Engineer: The target is a YjbQ family protein from Pseudomonadota, possibly a single domain of it, and the binder is an 80-residue minibinder.

Target sequence: MPHPSLSIEIPTPQHQALVPVTRQIQRAVEQLGLVDGVVHLIVQHTTCGLMINENADPDVCLDILRRLETLIPWHDSEDRHAEGNTAAHLRSILTGCTLTIPVEHTRLQLGTWQGIFLAEFDGPRTRRILATSISRAEEK

Starting binder: MKELADFLRNLKGLPGEKVYYIRFMYADKFEYYDDDEEYIFFLDKLFDQIDYAIEKYKDDEKLRKELEKLKEEIKEFLKK

In silico complex, binder last:
Amino acid sequence: MPHPSLSIEIPTPQHQALVPVTRQIQRAVEQLGLVDGVVHLIVQHTTCGLMINENADPDVCLDILRRLETLIPWHDSEDRHAEGNTAAHLRSILTGCTLTIPVEHTRLQLGTWQGIFLAEFDGPRTRRILATSISRAEEK
Amino acid sequence: MKELADFLRNLKGLPGEKVYYIRFMYADKFEYYDDDEEYIFFLDKLFDQIDYAIEKYKDDEKLRKELEKLKEEIKEFLKK
Repeated sequence: MPHPSLSIEIPTPQHQALVPVTRQIQRAVEQLGLVDGVVHLIVQHTTCGLMINENADPDVCLDILRRLETLIPWHDSEDRHAEGNTAAHLRSILTGCTLTIPVEHTRLQLGTWQGIFLAEFDGPRTRRILATSISRAEEK
Repeated sequence: MKELADFLRNLKGLPGEKVYYIRFMYADKFEYYDDDEEYIFFLDKLFDQIDYAIEKYKDDEKLRKELEKLKEEIKEFLKK
């Protein structure tokens, strides 16, 4: 029986990281039996996000994390949240928690320089991505 | 290509954050792409990125040594 959803667990290595996950998503597309359509992804957390970004120059990832810290410092004396991690929540909101990616011939339709990243903002943790296949309904 | 991806993910003794991203970004690519032309292309890009980083960070002795070690480990792997 086809299963339209699959849960993927991603360990994250440190407090803040952009974790490459393209291979795990491609495996999920294969396991879901998705040939043509889209895969929908959601992180089931409020302190991490999903993004597509350059997957060639590591300095892009480091620059993004540095700039997010500048824009949304981890500490703000007026934050009210008892856990002190409002910055992680806000970075997650700005990054977004979902992606929708076209699939053709069971392959993610990414450009040459695109990778899928889980953006960890309050790690290290094991994070959960739910992948849902949405097949093109095609006849016959 | 999957063997190189596994090699990159399993390297030890290279704790630097920049070396982490090089290893895991390119491991991700080598496992994702299945075509020999893409493999050669991204292998060239991997060495370009390492060489670029070695020159850019030549004054950070710790990072430079890690990048040089990474490059040598990959070269040794590819000889097999």

How does it sit?

Analyst: Every structure and outcome here is a computed prediction, untested by experiment. The binder's second helix supplies most of the interface, with Y21 and M25 around target P58, and D28, E31 and Y32 near target T22 and R23. Its third helix reaches target T112, W113 and D59.

Engineer: What does the binder replacement Y21H do?

Analyst: Predicted binding is reduced. The tyrosine hydrogen-bonds to the backbone of target L18 and packs against L18, P58, C61 and L62. Histidine, shorter and more polar, probably cannot do both jobs, though this variant has no reliable pose to inspect.

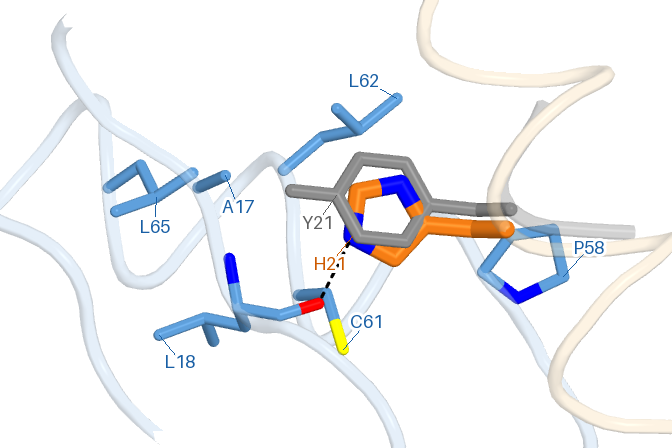
Y21H near target L18, P58, C61 and L62, with the old side chain gray, the new one orange and target residues blue. Dashes in these pictures mark polar contacts in a single prediction; the description keeps to bonds found in a majority of the models.

Engineer: How about D28R/Y32F/K56F?

Analyst: The combination is predicted to be harmful, and its placement is uncertain. D28 hydrogen-bonds to target T22 and R23, Y32 to R107 and L108, and third-helix K56 pairs with target D59. Arginine brings positive charge near R23, while the phenylalanines remove a hydroxyl and a salt bridge. Any could be responsible.

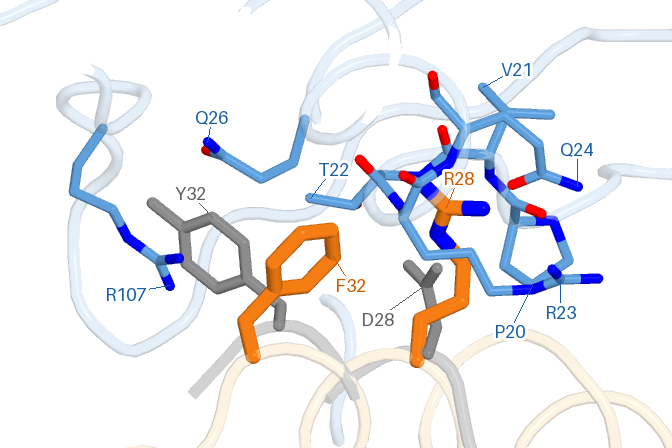
D28R and Y32F near target T22, R23 and R107, overlaid on the earlier pose.

Engineer: And D28Q by itself?

Analyst: It reduces predicted binding, with no dependable pose. Aspartate accepts hydrogen bonds from the backbone of target T22 and R23, at the start of a helix. A short, negative side chain suits such a site, and glutamine is longer and neutral.

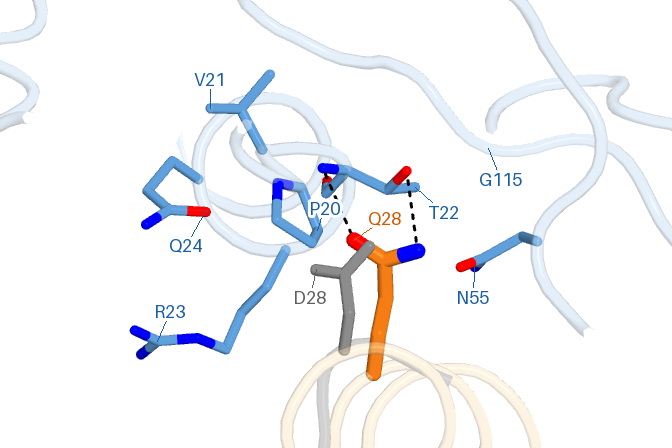
D28Q beside target P20, T22 and R23.

Engineer: What comes of Y20R/Y21R/E31Q?

Analyst: Predicted binding is reduced, and the docking is unresolved. These second-helix replacements remove Y20's light contact with target P13, V19 and P20, Y21's ring, and E31's salt bridges to target R23 and R27. Charge on nonpolar surface and lost ion pairs are both plausible causes.

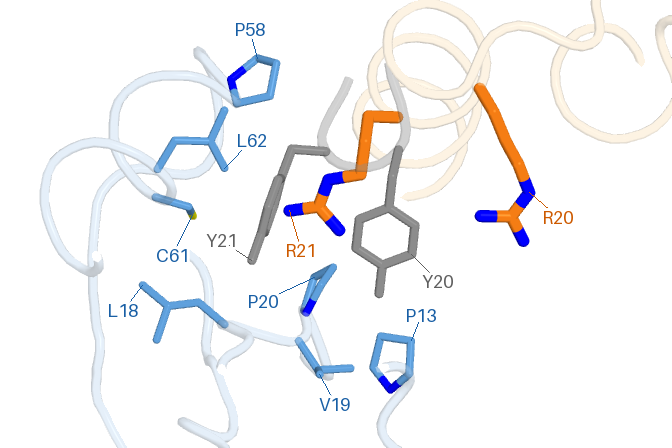
Y20R and Y21R near target P13, L18, P20 and P58.

Engineer: What about E17M, in the same helix?

Analyst: Predicted binding is improved, making this the incumbent, the best design so far. Glutamate hydrogen-bonds to target Q14 and touches L62, whereas methionine simply packs on Q14. Elsewhere, binder M25 gains contact with target D57 and Q49 with P58, while Y26 and D28 lose hydrogen bonds to the target backbone. An uncharged residue may be easier to bury here, but the contacts don't settle it.

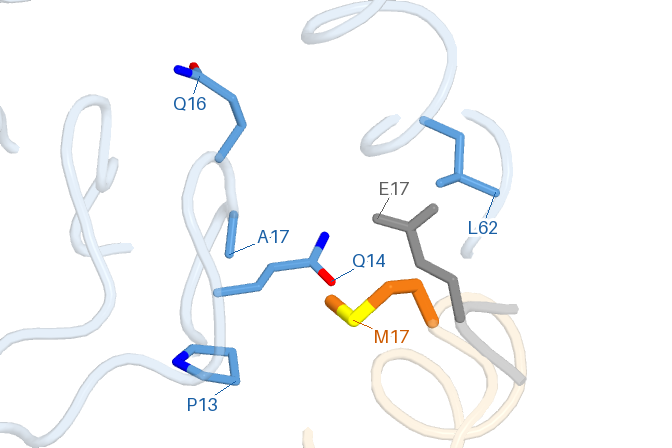
E17M near target Q14 and L62.

Engineer: On that background, how does Y21I/F24Y/E31Q fare?

Analyst: It is predicted to be very harmful, with no trustworthy placement. Isoleucine cannot make Y21's hydrogen bond to target L18, F24Y adds a hydroxyl to the ring on target P20, and E31Q removes the charge paired with target R27. Their effects cannot be separated.

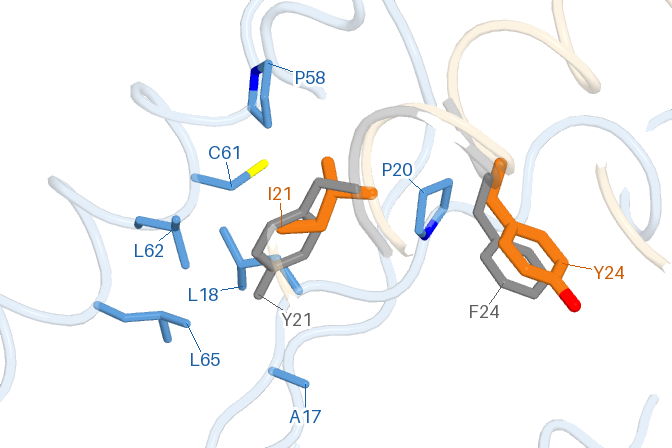
Y21I and F24Y near target L18, P20 and P58.

Engineer: Does D28Q behave differently with M17 present?

Analyst: No, predicted binding is again reduced. The incumbent's aspartate still hydrogen-bonds to the backbone of target T22, and glutamine again leaves the pose in doubt. That suggests aspartate's length or charge matters on both backgrounds.

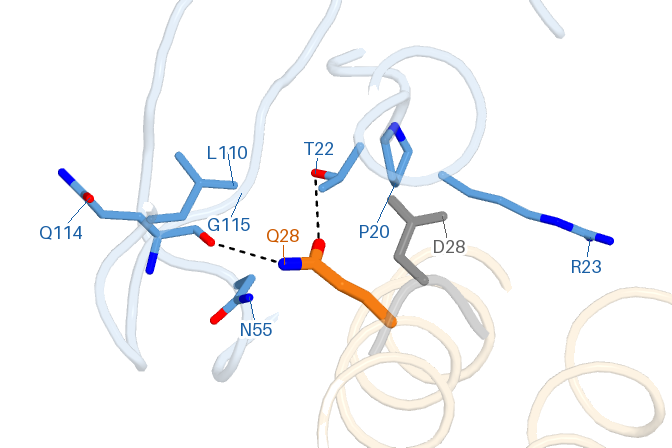
D28Q near target T22, R23 and N55.

Engineer: What does K2R do in the first helix?

Analyst: It is predicted to be harmless, with essentially no gain, so the incumbent stays. Both side chains put a positive charge near target R27, presumably preserving any repulsion.

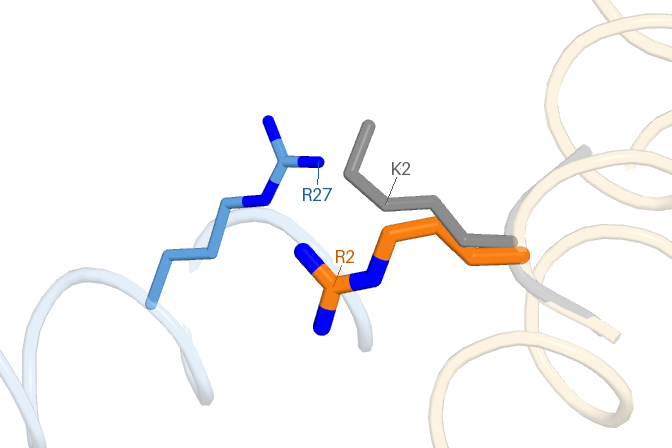
K2R beside target R27.

Engineer: And Y21P?

Analyst: Predicted binding is greatly reduced, and no clear pose emerges. Proline gives up tyrosine's hydrogen bond to target L18 and its reach toward P58, C61 and L62. Lacking a backbone NH, it may also distort the binder's second helix.

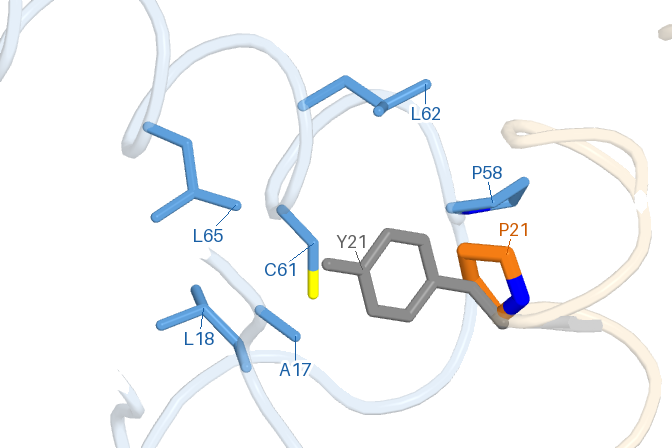
Y21P near target L18, P58 and L62, superimposed on the earlier pose.

Engineer: What happens with Y26F?

Analyst: The replacement is predicted to be harmful. In the incumbent, this second-helix tyrosine only grazes target A56, so its contacts don't explain the result, and the variant's pose is uncertain. The hydroxyl does bond to A56's backbone in the starting design, which hints at a role.

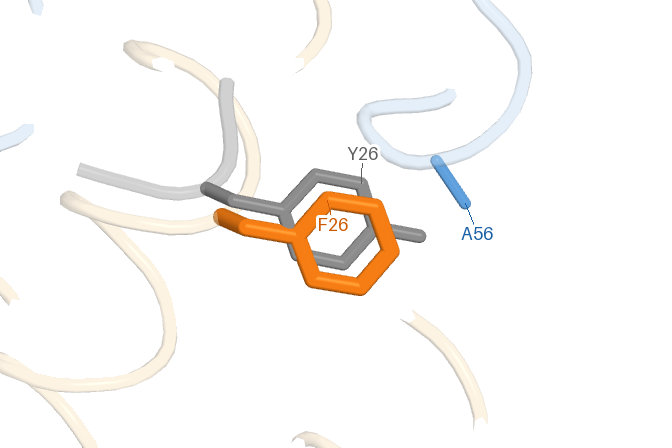
Y26F beside target A56.

Engineer: How about Q49Y, in the third helix?

Analyst: It reduces predicted binding and cannot be placed reliably. Glutamine rests against target P58, and a rigid ring may be too bulky there.

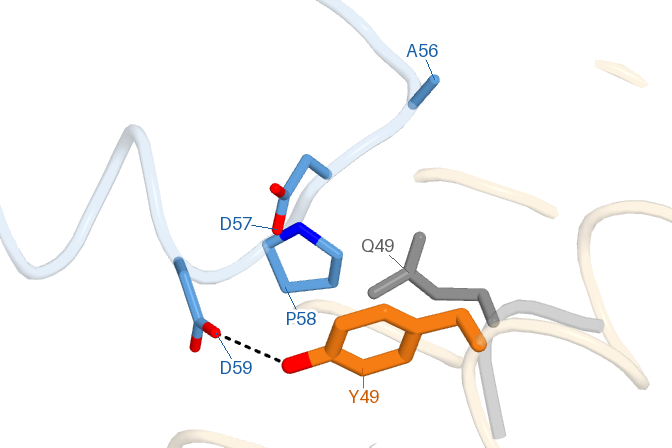
Q49Y near target D57, P58 and D59.

Engineer: What is the outcome of M17R/K29F/E31D?

Analyst: Together they are predicted to be strongly harmful, leaving the docking undetermined. Arginine restores a charge beside target Q14, phenylalanine cannot make second-helix K29's hydrogen bonds to target N55, and aspartate shortens the reach toward target R27. No single one can be blamed.

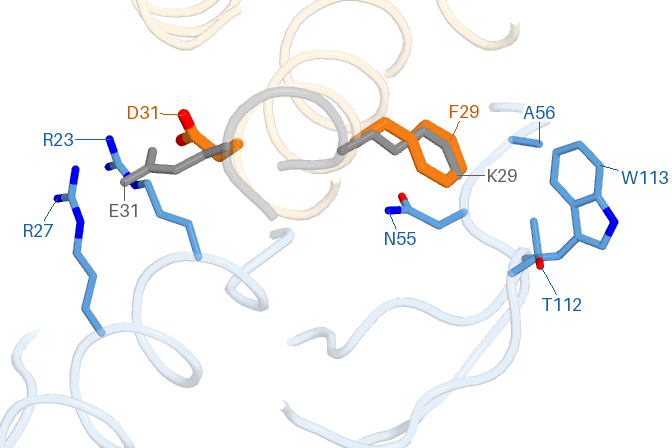
K29F and E31D near target N55, R23 and R27.

Engineer: What about Y32V?

Analyst: This is predicted to be helpful, and it joins M17 in the incumbent. Tyrosine packs on target Q26 and R107 and bonds to L108's backbone. Valine instead packs on T22 and R23, keeping the main-chain hydrogen bond to R107, while binder M25 loses touch with target D57. A compact nonpolar group may fit this end of the helix better.

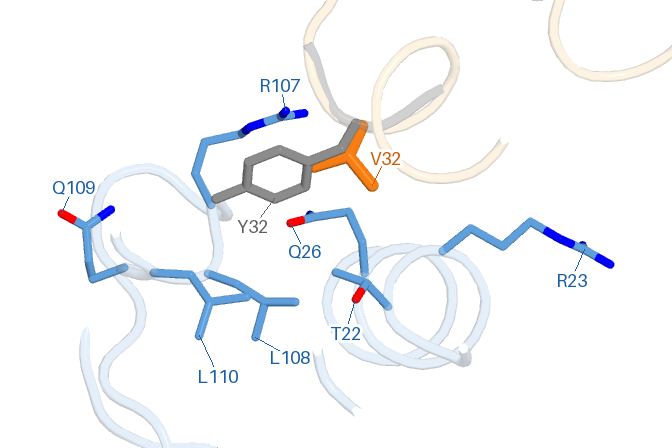
Y32V among target T22, R23, Q26 and R107.

Engineer: And Q49E on that design?

Analyst: Predicted binding is reduced. Glutamate still packs on target P58 but places a negative charge near D57. With the shape nearly identical, repulsion is the likely cause.

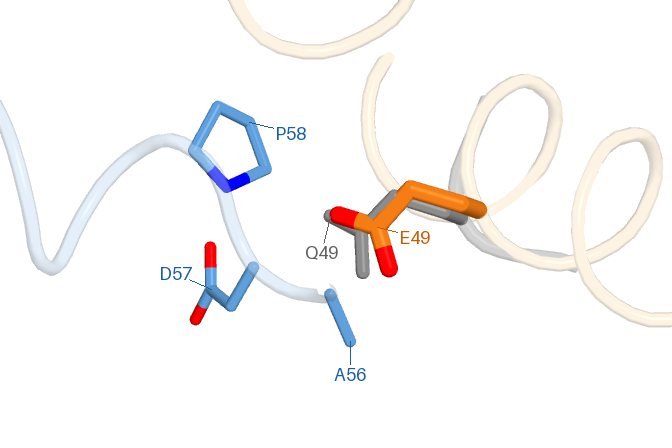
Q49E beside target D57 and P58.

Engineer: How does K18Y/Y20W/K45V do?

Analyst: It improves predicted binding, and all three pass into the incumbent. In the second helix, Y18 keeps lysine's packing on target P58 but gives up L62 and the D59 salt bridge. W20 extends tyrosine's contact with target P13 to V19 and P20. In the third, V45 packs on target W113 as lysine does, and Q49 gains a hydrogen bond to target D57. Better nonpolar coverage may explain the gain, but credit belongs to the set.

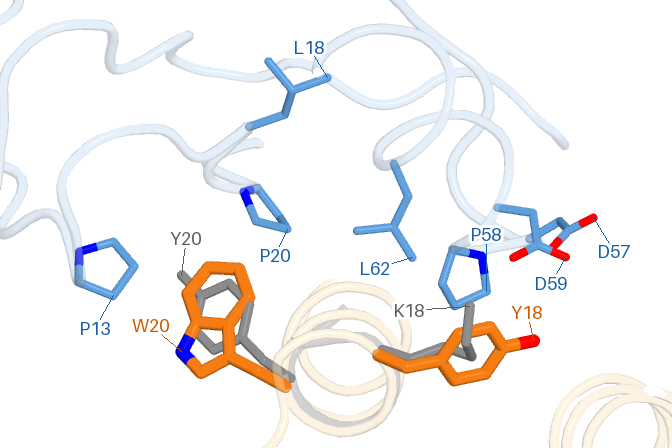
K18Y and Y20W near target P13, P20, P58 and D59.

Engineer: What does Y18V do from there?

Analyst: It is predicted to be harmful. Tyrosine lies against target P58, while valine only brushes P58 and L62. Binder Q49 also loses its P58 contact and its hydrogen bond to D57, picking up A56. Valine seems too short for this spot.

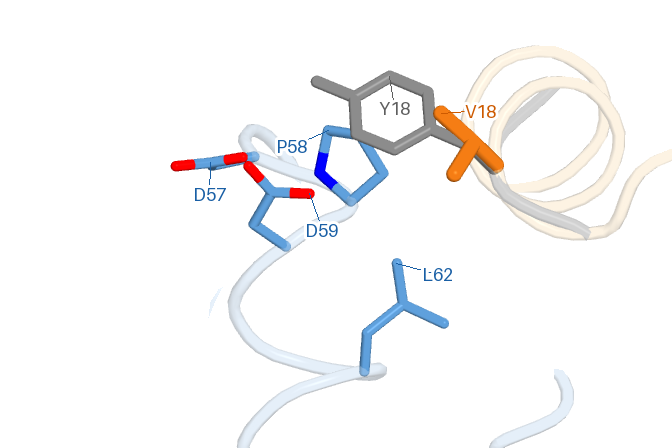
Y18V near target P58 and L62.

Engineer: And E31K?

Analyst: Predicted binding is reduced. Lysine still packs on target R23, but now as a like charge, and the R27 salt bridge disappears. Binder V32 also loses its hydrogen bond to target R107. New salt bridges, from binder D6 to R23 and E38 to R107, apparently don't compensate.

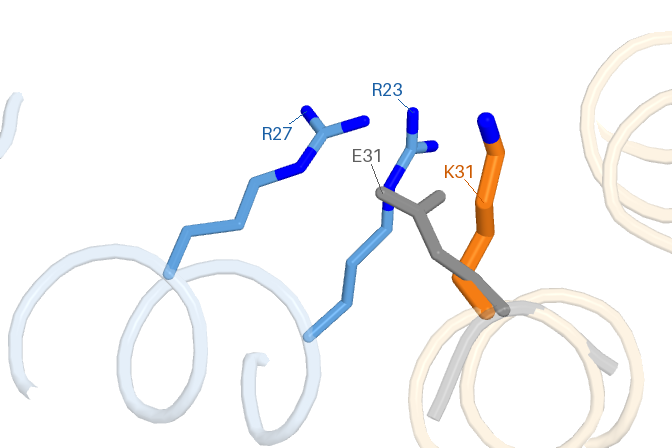
E31K facing target R23 and R27.

Engineer: What about I22R/E31N/F42Y?

Analyst: Predicted binding is sharply reduced, without a credible pose. Arginine replaces a second-helix isoleucine lying on target P58, asparagine removes the charge facing target R27, and the third-helix ring on target T112 gains a hydroxyl. Each could contribute.

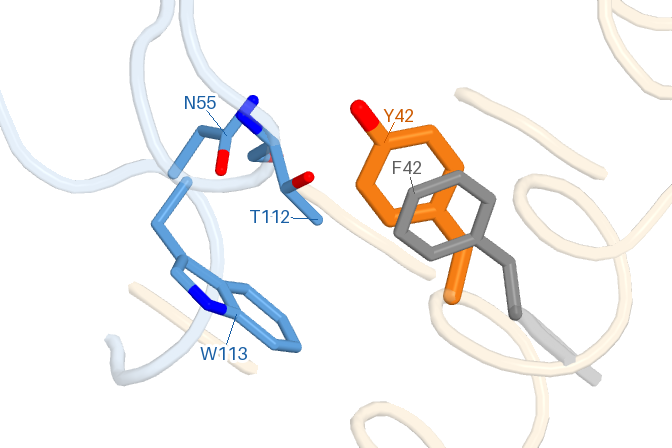
F42Y near target T112 and W113, laid over the earlier pose.

Engineer: Which design is best overall?

Analyst: The one carrying E17M/K18Y/Y20W/Y32V/K45V. Its predicted binding is greatly improved over the start, and its interface is modelled with confidence.

Final binder: MKELADFLRNLKGLPGMYVWYIRFMYADKFEVYDDDEEYIFFLDVLFDQIDYAIEKYKDDEKLRKELEKLKEEIKEFLKK

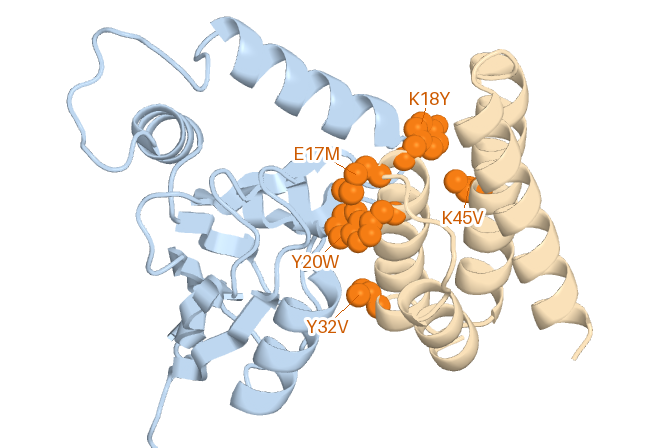
The final complex, with the target pale blue, the binder pale orange and side chains differing from the start as orange spheres.

Engineer: So what does this target want from a binder?

Analyst: The predictions favor nonpolar coverage of target L18, P20 and P58, held by well-placed polar contacts. On the binder, they favor Y21 for its ring and hydrogen bond to L18, tyrosine over valine at 18, methionine at 17 and compact valine at 32. W20 and V45 are supported only as part of a set. F24, M25 and I22 complete the packing, though none is varied alone.

For polar contacts, they favor short, acidic D28 at target T22, E31 toward R23 and R27, neutral Q49 beside D57, and keeping Y26's hydroxyl. They disfavor histidine or proline at 21, glutamine at 28, lysine at 31, and an acid or a bulky ring at 49.